# Side-chain changes in an antibody Fv against an Omp10 homolog

The binder covers a surface of strands and adjoining loops on an outer membrane lipoprotein Omp10 homolog from Pseudomonadota. This surface combines a proline–asparagine loop, exposed hydrophobic side chains and a few charged groups. All structures and binding effects described here come from computation, not from experiment.

Target sequence: MKPFAILTLLATAAALASCQSQPRELRPMSSAPQATGVEGSWVDPNGIVSTFAGGTFSTRTTDTNQLLASGNYVNVSPTLVEINMTSLVRNTQSKVNCALATPAQLNCTTDSGAQFSLARRG

Starting Fv: VH: EVQLQESGPSLVKPSQTLSLTCSVTGDSITSGTYNWIRKFPGNKLEYMGYIFFNGVTYYNPSLKSRISITRDTSKNQYYLQLNSVTTEDTATYYCARIEPGTGLEYWGQGTTLTVSS VL: DVLMTQTPLSLPVSLGDQASISCRSSQSLDEVFDLDLLEWYLQKPGQSPKLLIYKVSNRASGVPDRFSGSGSGTDFTLKISRVEAEDLGVYYCFQSSNYPATFGAGTKLELK

Predicted starting complex, target first:
């Protein structure tokens, strides 16, 4: 199952449940950016760029720099992020859960079960 | 003018490991997304996986632990390994590069690999 | 996995005919990013696949304007306004919005 495959990718990212040795507290995300975690710029294999900064998420194309979606994110744990985003074309809302498989790999599943992976660019 | 070329054996016995090389010129394998795709007899195409510019890999779950994609950046080559092959792995194997924002713009010429006893 | 269903599987034509090939996905490709990563490829005999259309409707470099793509969500179409001999071969739709990326089964465009 693809949602379980993404959860398996979450598990290959040191299994979110098995890696919960860290505090599970939600941190205020308006504070200074951290050098690790999801903060920064990420790209998928097709060249779509996602940016996580200060609790704000956005996605743009690399060829035209068109803003496709934006939203907010919260850290559920040091390796698990929940994104609430709005499609700018359809004006619809969706939820995406992403896990850090490594400091440079982020694996995501949408609420409809769509799966995608991002590599850190910056 | 990115160019890709597959190389490797044309015949492998069942239960052995298939190993293929993709040689890349005109681009660094550390600056793009490099893929393996295969075409079965009967013209069905299957996406097998990729290696990202930073070395991170993705594998089609249908191939699970049988597949490995690696690279040697000093030779500008990336590799496909498929373990425990059966006759169902007989196919033409392609390496290919994604052009960001567009799609699979660059393909090798393909290499046909037969799994037969 | 997203199943890509192409119809027809074989499309016999005369040169100069209009041709239309359908591709339907088992789930919407535009869910999160409102971007259908849907492409069309042509493989001619003895050649590697060649990208024709990306992002549903954009022609790749060097592709004649007789090729056009359309659709959204789950239903996509490739049209050839006037088939030429160089257009013969197998056409594949391909999605990379949801991994694993998947191809349709192919449509063989061939002379009657």
């Amino acid at each position: 199952m693809k949602p379980f495959a993404i959860l398996t990718l979450l598990a290959t990212a040191a299994a979110l449940a098995s890696c919960q040795s860290q505090p599970r507290e939600l941190r205020p995300m308006s504070s200074a950016p951290q050098a690790t975690g999801v903060e920064g710029s990420w790209v998928d294999p097709n060249g779509i760029v996602s940016t996580f900064a200060g609790g704000t998420f956005s996605t743009r194309t690399t060829d035209t720099n068109q803003l496709l979606a934006s939203g907010n994110y919260v850290n559920v744990s040091p390796t698990l992020v929940e994104i609430n985003m709005t499609s700018l074309v359809r004006n619809t809302q969706s939820k995406v859960n992403c896990a850090l498989a490594t400091p440079a790999q982020l694996n995501c599943t949408t609420d409809s079960g769509a799966q995608f992976s991002l590599a850190r660019r910056g | 003018e990115v160019q890709l070329q597959e190389s490797g054996p044309s015949l492998v016995k069942p239960s052995q490991t298939l190993s293929l090389t993709c040689s890349v010129t005109g681009d660094s394998i550390t600056s793009g997304t490099y893929n393996w795709i295969r075409k079965f007899p009967g013209n069905k195409l299957e996406y097998m996986g990729y290696i990202f510019f930073n070395g991170v890999t993705y594998y089609n779950p249908s191939l699970k632990s049988r597949i490995s994609i690696t690279r040697d950046t000093s030779k500008n080559q990336y590799y496909l390994q498929l373990n425990s092959v059966t006759t169902e792995d007989t196919a033409t194997y392609y390496c290919a590069r994604i052009e960001p924002g567009t799609g699979l713009e660059y393909w090798g010429q393909g290499t046909t690999l037969t799994v037969s006893s | 996995d997203v199943l890509m269903t192409q119809t027809p599987l074989s499309l016999p034509v005369s040169l100069g005919d209009q041709a239309s090939i359908s591709c339907r996905s088992s789930q919407s490709l535009d869910e999160v990013f409102d971007l259908d990563l849907l492409e069309w490829y042509l493989q001619k005999p003895g050649q590697s696949p060649k990208l024709l259309i990306y992002k549903v409707s954009n022609r790749a470099s060097g592709v004649p304007d007789r090729f056009s793509g359309s659709g959204s969500g789950t239903d996509f179409t490739l049209k050839i306004s006037r088939v030429e001999a160089e257009d013969l071969g197998v056409y594949y739709c391909f999605q990379s919005s949801n991994y694993p990326a998947t191809f349709g089964a192919g449509t063989k465009l061939e002379l009657k």

Heavy- and light-chain residues carry the prefixes H: and L:, while target residues have none. Numbering is sequential along each chain rather than by an antibody scheme. Each step modifies the working design, the best so far, and is compared with it.

## Step 1: H:Y58V

H:Y58, in CDR-H2, has no consistent contact with the target. Predicted binding improves greatly after its change to valine, which enters the working design. The valine rests against S117, while L:Y99 loses contact with P45. A short, branched side chain probably fits beside this strand more easily than a long aromatic one.

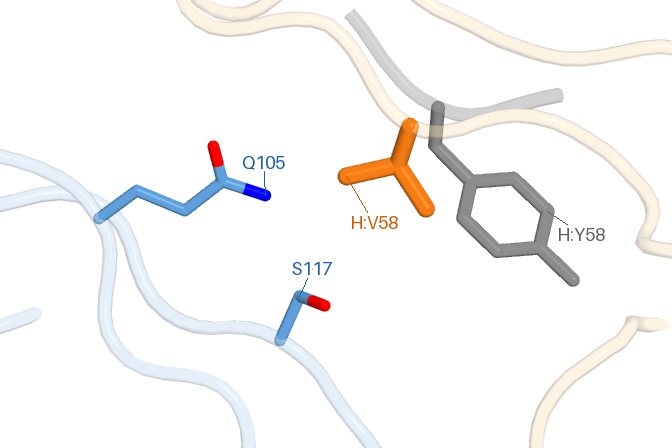
H:Y58V near Q105 and S117, with the old side chain gray, the new one orange and target residues blue. Throughout, dashed lines are the polar contacts of just the one model drawn; the discussion ignores those that don't recur across predictions.

## Step 2: L:L35F

L:L35, in CDR-L1, only grazes I48, T61 and L68. The phenylalanine variant behaves in the model as an equivalent binder and is not retained. The ring meets T61 and L68 more fully, and H:F53 reaches R121, but these additions apparently bring no net benefit.

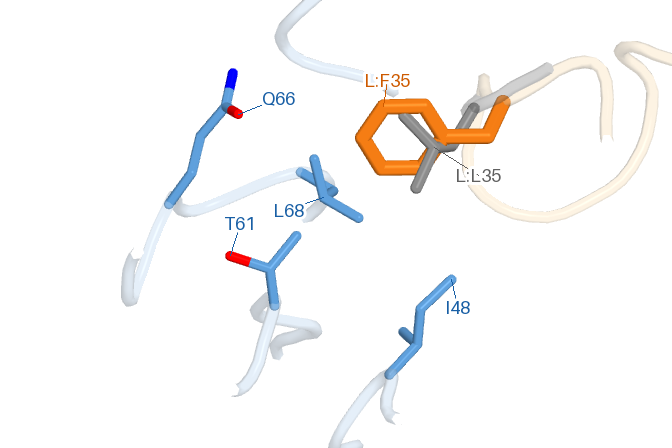
L:L35F with I48, T61, Q66 and L68.

## Step 3: H:I98S and L:F33W

H:I98, in CDR-H3, lies against P45, and L:F33, in CDR-L1, against I48, T59 and F116. This variant is dropped, as it is predicted to bind worse. The tryptophan keeps the phenylalanine's partners, adds L118 and hydrogen-bonds to D44. The serine scarcely reaches P45, and H:F53 loses A119. Reduced cover of the proline or crowding by the larger ring could be responsible.

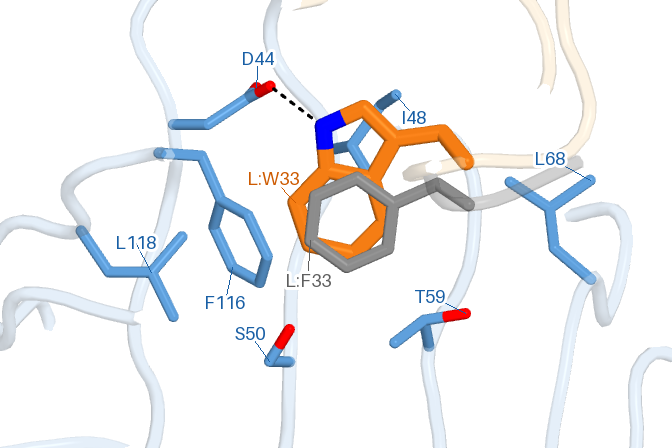
L:F33W with D44, I48, T59, F116 and L118.

## Step 4: H:G101M

H:G101, in CDR-H3, forms a main-chain hydrogen bond with the N46 backbone. Modelled binding improves with methionine, and the change is kept. The bond persists, and the new side chain lies along G47, T61 and D63. Its flexible, nonpolar length likely fills space that glycine leaves empty.

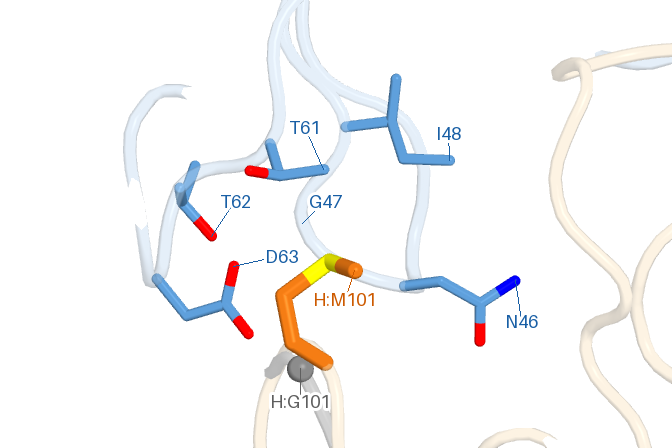
H:G101M with N46, G47, T61 and D63.

## Step 5: L:L35I, L:L37F and L:Y99L

In CDR-L1, L:L35 brushes I48 and T61, and L:L37 touches N46. In CDR-L3, L:Y99 bonds backbone to backbone with Q115. The variant behaves as an improved binder in the prediction, and all three changes are carried forward.

L:I35 meets L68, and L:F37 spans N46 and I48. L:L99 keeps the backbone bond while settling against Q115, F116 and S117. The H:T57 backbone also gains a hydrogen bond to Q105, although L:D34 sits less closely against S87. A better nonpolar fit is plausible, but no single change can be credited.

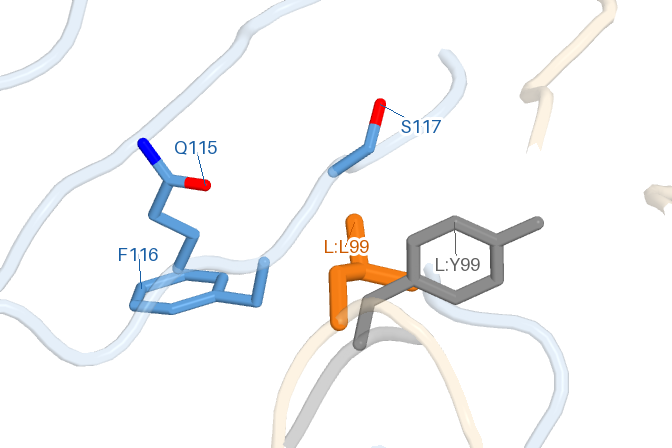
L:Y99L with Q115, F116 and S117.

## Step 6: L:V32I

L:V32, in CDR-L1, rests on F116. The isoleucine variant offers neither gain nor loss in predicted binding and is set aside. It additionally reaches A114, and L:E31 bonds to T110, yet valine seems to cover this spot adequately.

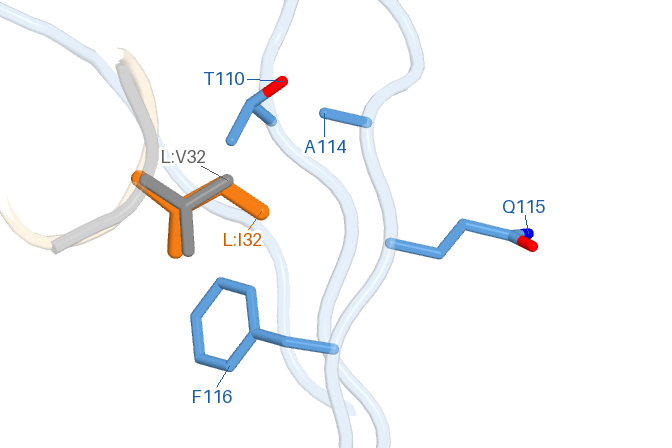
L:V32I with T110, A114 and F116.

## Step 7: L:S96A

L:S96, in CDR-L3, hydrogen-bonds to N46 through both its backbone and its side chain. Computed binding remains comparable with alanine, so serine stays. Only the backbone bond survives, suggesting that the hydroxyl contributes little.

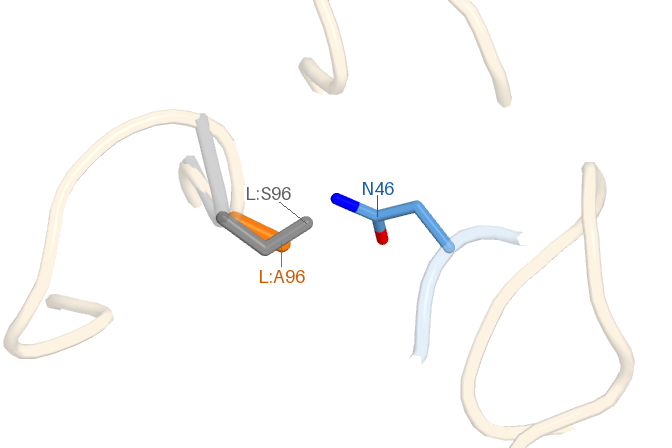
L:S96A beside N46.

## Step 8: H:V56I and L:F37Y

H:V56, in CDR-H2, contacts A104 and Q105, while L:F37 contacts N46 and I48. The variant behaves as a severely compromised binder in the model and is discarded.

The isoleucine keeps the same partners, but the tyrosine loses I48. The H:T57 bond to Q105 disappears, as do the L:E31 backbone bond and the L:D34 salt bridge to R90, despite some new CDR-L1 packing. A hydroxyl poorly accommodated near I48 may displace that loop, although the added bulk at H:56 could also contribute.

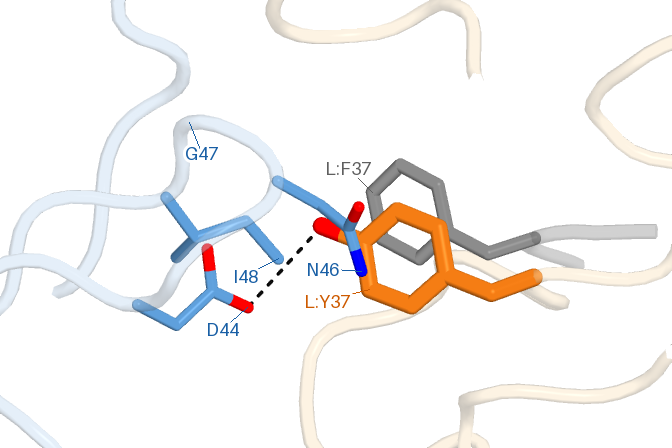
L:F37Y with D44, N46, G47 and I48.

## Step 9: H:P100R

H:P100, in CDR-H3, lightly touches P45, N46, G47 and T62. The arginine variant shows no predicted gain or loss and is not adopted. It leans on G47 without forming a salt bridge, and H:T33 loses P45, so the charge appears to find no use here.

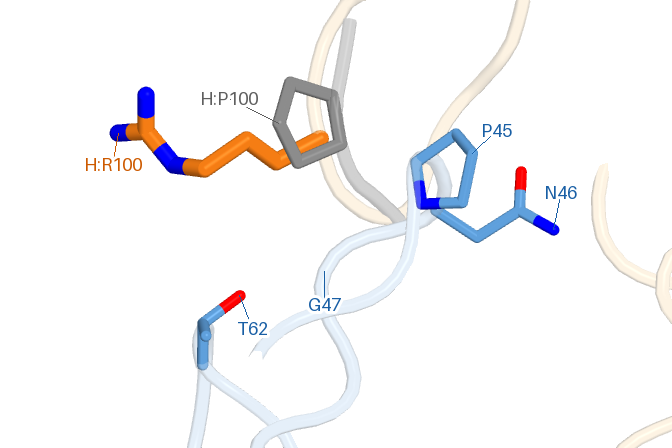
H:P100R with P45, N46, G47 and T62.

## Step 10: H:V56L and L:L99N

H:V56 contacts A104 and Q105, and L:L99 lies along Q115 to S117. Predicted binding remains comparable after both changes, and neither is kept. H:L56 retains the valine's partners. L:N99 preserves the Q115 backbone bond and trades contact with F116 for a hydrogen bond to S117. Elsewhere, H:F52 gains L118 and H:I98 gains N46, while the bonds from H:N54 to R120 and H:T57 to Q105 are lost. These effects may cancel.

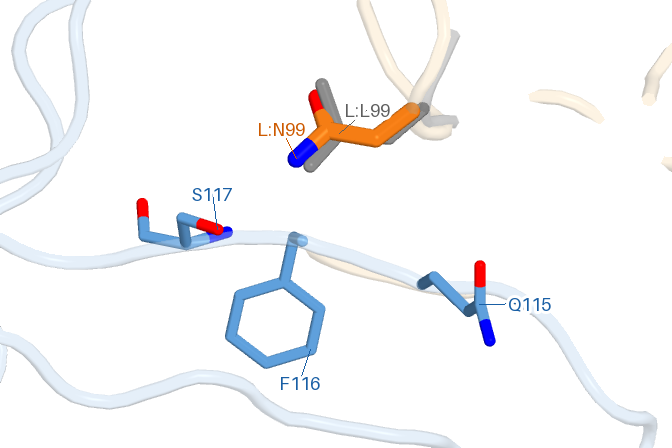
L:L99N with Q115, F116 and S117.

## Step 11: L:F33I

L:F33 now sits against D44, I48 and F116. The isoleucine variant behaves as an equivalent binder in the prediction, and phenylalanine stays. Isoleucine touches I48 and L68, L:V32 shifts from F116 to M85, and L:E31 loses its bond to S112. This hydrophobic patch seems to accept more than one arrangement.

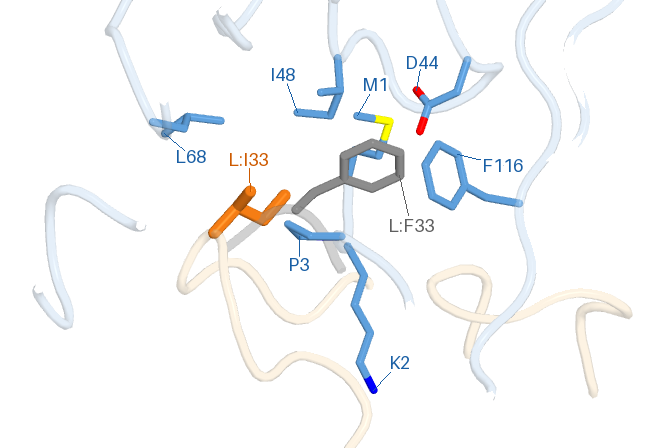
L:F33I with D44, I48, L68 and F116.

## Step 12: H:I98T

H:I98 rests against P45. The threonine variant is neither better nor worse in modelled binding and is passed over. Contact with P45 becomes faint, as with serine in step 3, and H:F52 gains V43. Losing this contact is therefore probably insufficient to explain that earlier decline, which casts some suspicion on L:F33W.

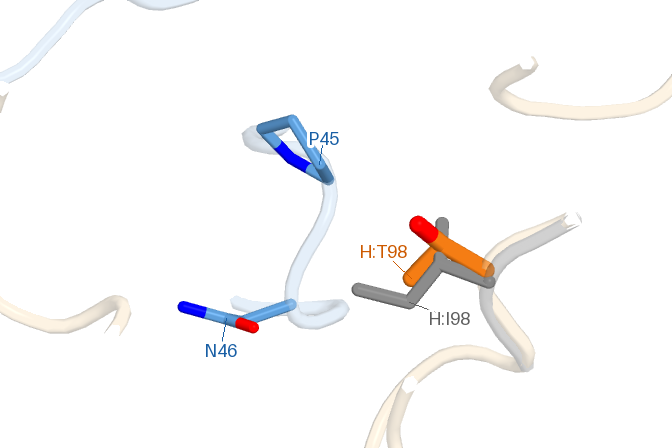
H:I98T with P45 and N46.

## Step 13: L:N98T

L:N98, in CDR-L3, makes only glancing contact with A114 and Q115. Computed binding remains comparable with threonine, so asparagine is retained. Threonine meets A114 and bonds to the Q115 backbone, perhaps gaining little because water can satisfy the same polar groups.

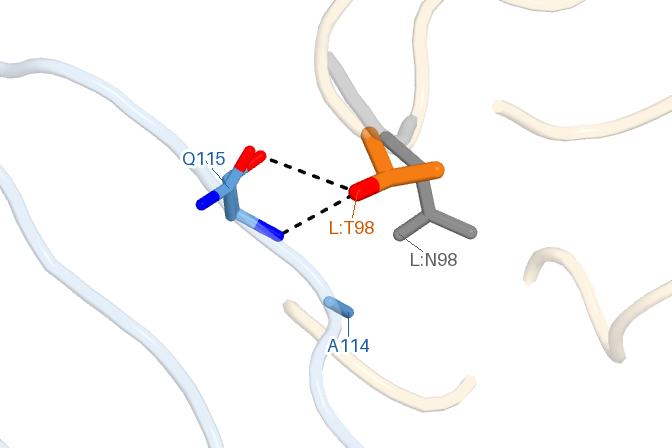
L:N98T with A114 and Q115.

## Step 14: H:Y50R

H:Y50, in CDR-H2, borders P45. The arginine variant behaves as a comparable binder in the model and is not carried forward. Arginine also touches P45, plausibly through its aliphatic stem. L:F33 gains L118, while H:T33 loses P45, H:T57 loses Q105 and L:L99 loses F116. The contacts do not explain why these losses are tolerated.

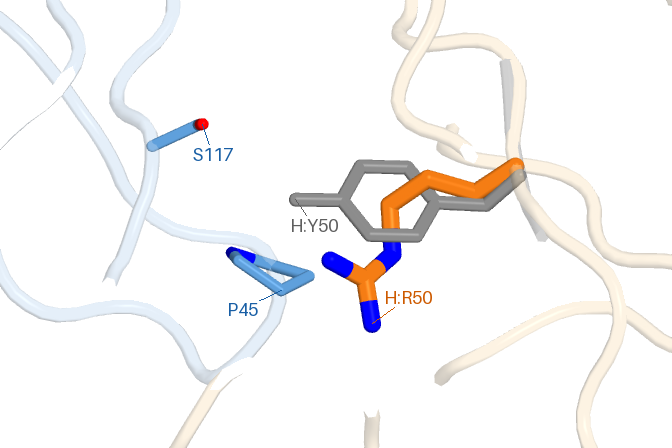
H:Y50R with P45 and S117.

## Step 15: L:F37L and L:L99R

L:F37 covers N46 and I48, and L:L99 covers Q115 to S117. This variant is dropped for weaker predicted binding. Leucine no longer reaches I48, and arginine keeps only the Q115 backbone bond. L:D34 regains close contact with S87, but H:T33 loses P45 and H:T57 loses Q105. Reduced nonpolar contact is a likely cause, though the two changes cannot be separated.

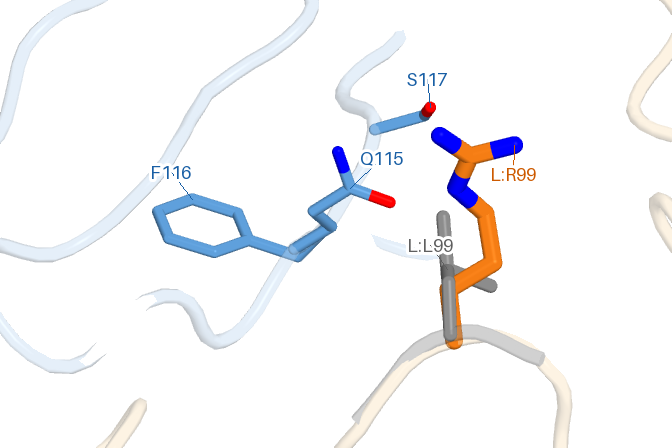
L:L99R with Q115, F116 and S117.

## Step 16: H:V56A and L:A101F

H:V56 contacts A104 and Q105, whereas L:A101, in CDR-L3, has no stable target contact. Predicted binding improves after these changes, and both are kept. H:A56 touches only Q105, and L:F101 just skims P45. H:F52 gains S117 and L118, and H:N54 moves its hydrogen bond from the R120 backbone to that of A104. The smaller alanine may let CDR-H2 settle closer, or the phenylalanine may brace the loops from within.

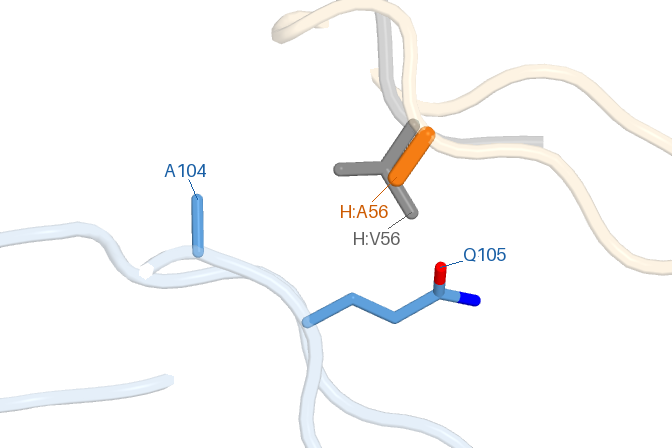
H:V56A with A104 and Q105.

## The resulting design

The best design overall carries H:V56A, H:Y58V, H:G101M, L:L35I, L:L37F, L:Y99L and L:A101F. It is predicted to bind far better than the starting Fv, with a confidently modelled interface.

Final Fv: VH: EVQLQESGPSLVKPSQTLSLTCSVTGDSITSGTYNWIRKFPGNKLEYMGYIFFNGATVYNPSLKSRISITRDTSKNQYYLQLNSVTTEDTATYYCARIEPMTGLEYWGQGTTLTVSS VL: DVLMTQTPLSLPVSLGDQASISCRSSQSLDEVFDIDFLEWYLQKPGQSPKLLIYKVSNRASGVPDRFSGSGSGTDFTLKISRVEAEDLGVYYCFQSSNLPFTFGAGTKLELK

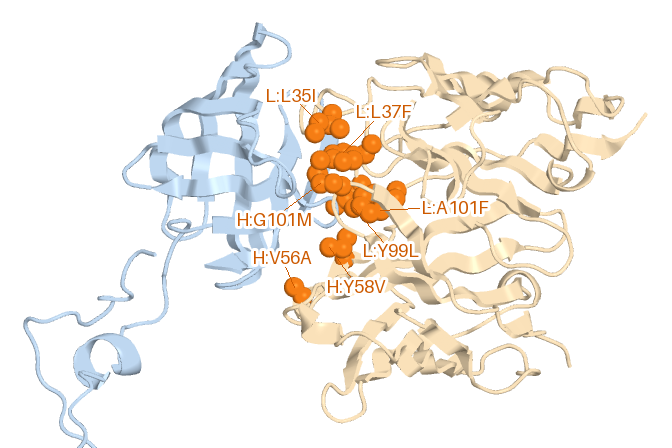
The final complex, with the target pale blue, the binder pale orange and side chains that differ from the start as orange spheres.

## What the predictions favor on this target

The P45–N46 loop is central. H:T33, H:Y50, H:F52 and H:I98 surround the proline, while the backbones of H:M101 and L:S96 bond to N46. The predictions favor keeping this arrangement and using methionine rather than glycine at H:101 to reach toward T61 and D63.

The patch around I48, L68 and F116 suits nonpolar side chains at L:32, L:33, L:35 and L:37, with phenylalanine at L:37 in the best design. Along the strands bearing Q105 and S117, the favored residues are compact: valine at H:58 and, as parts of combined changes, alanine at H:56 and leucine at L:99. The acidic L:D34 pairs with R90 and the basic L:K55 with D63, although neither position is varied.

The combinations to avoid are H:V56I with L:F37Y above all, then H:I98S with L:F33W, and L:F37L with L:L99R. Extra contacts alone often leave predicted binding unchanged. The predictions instead favor side chains sized to the available space, with the backbone bonds to N46 and Q115 and the salt bridge to R90 left intact.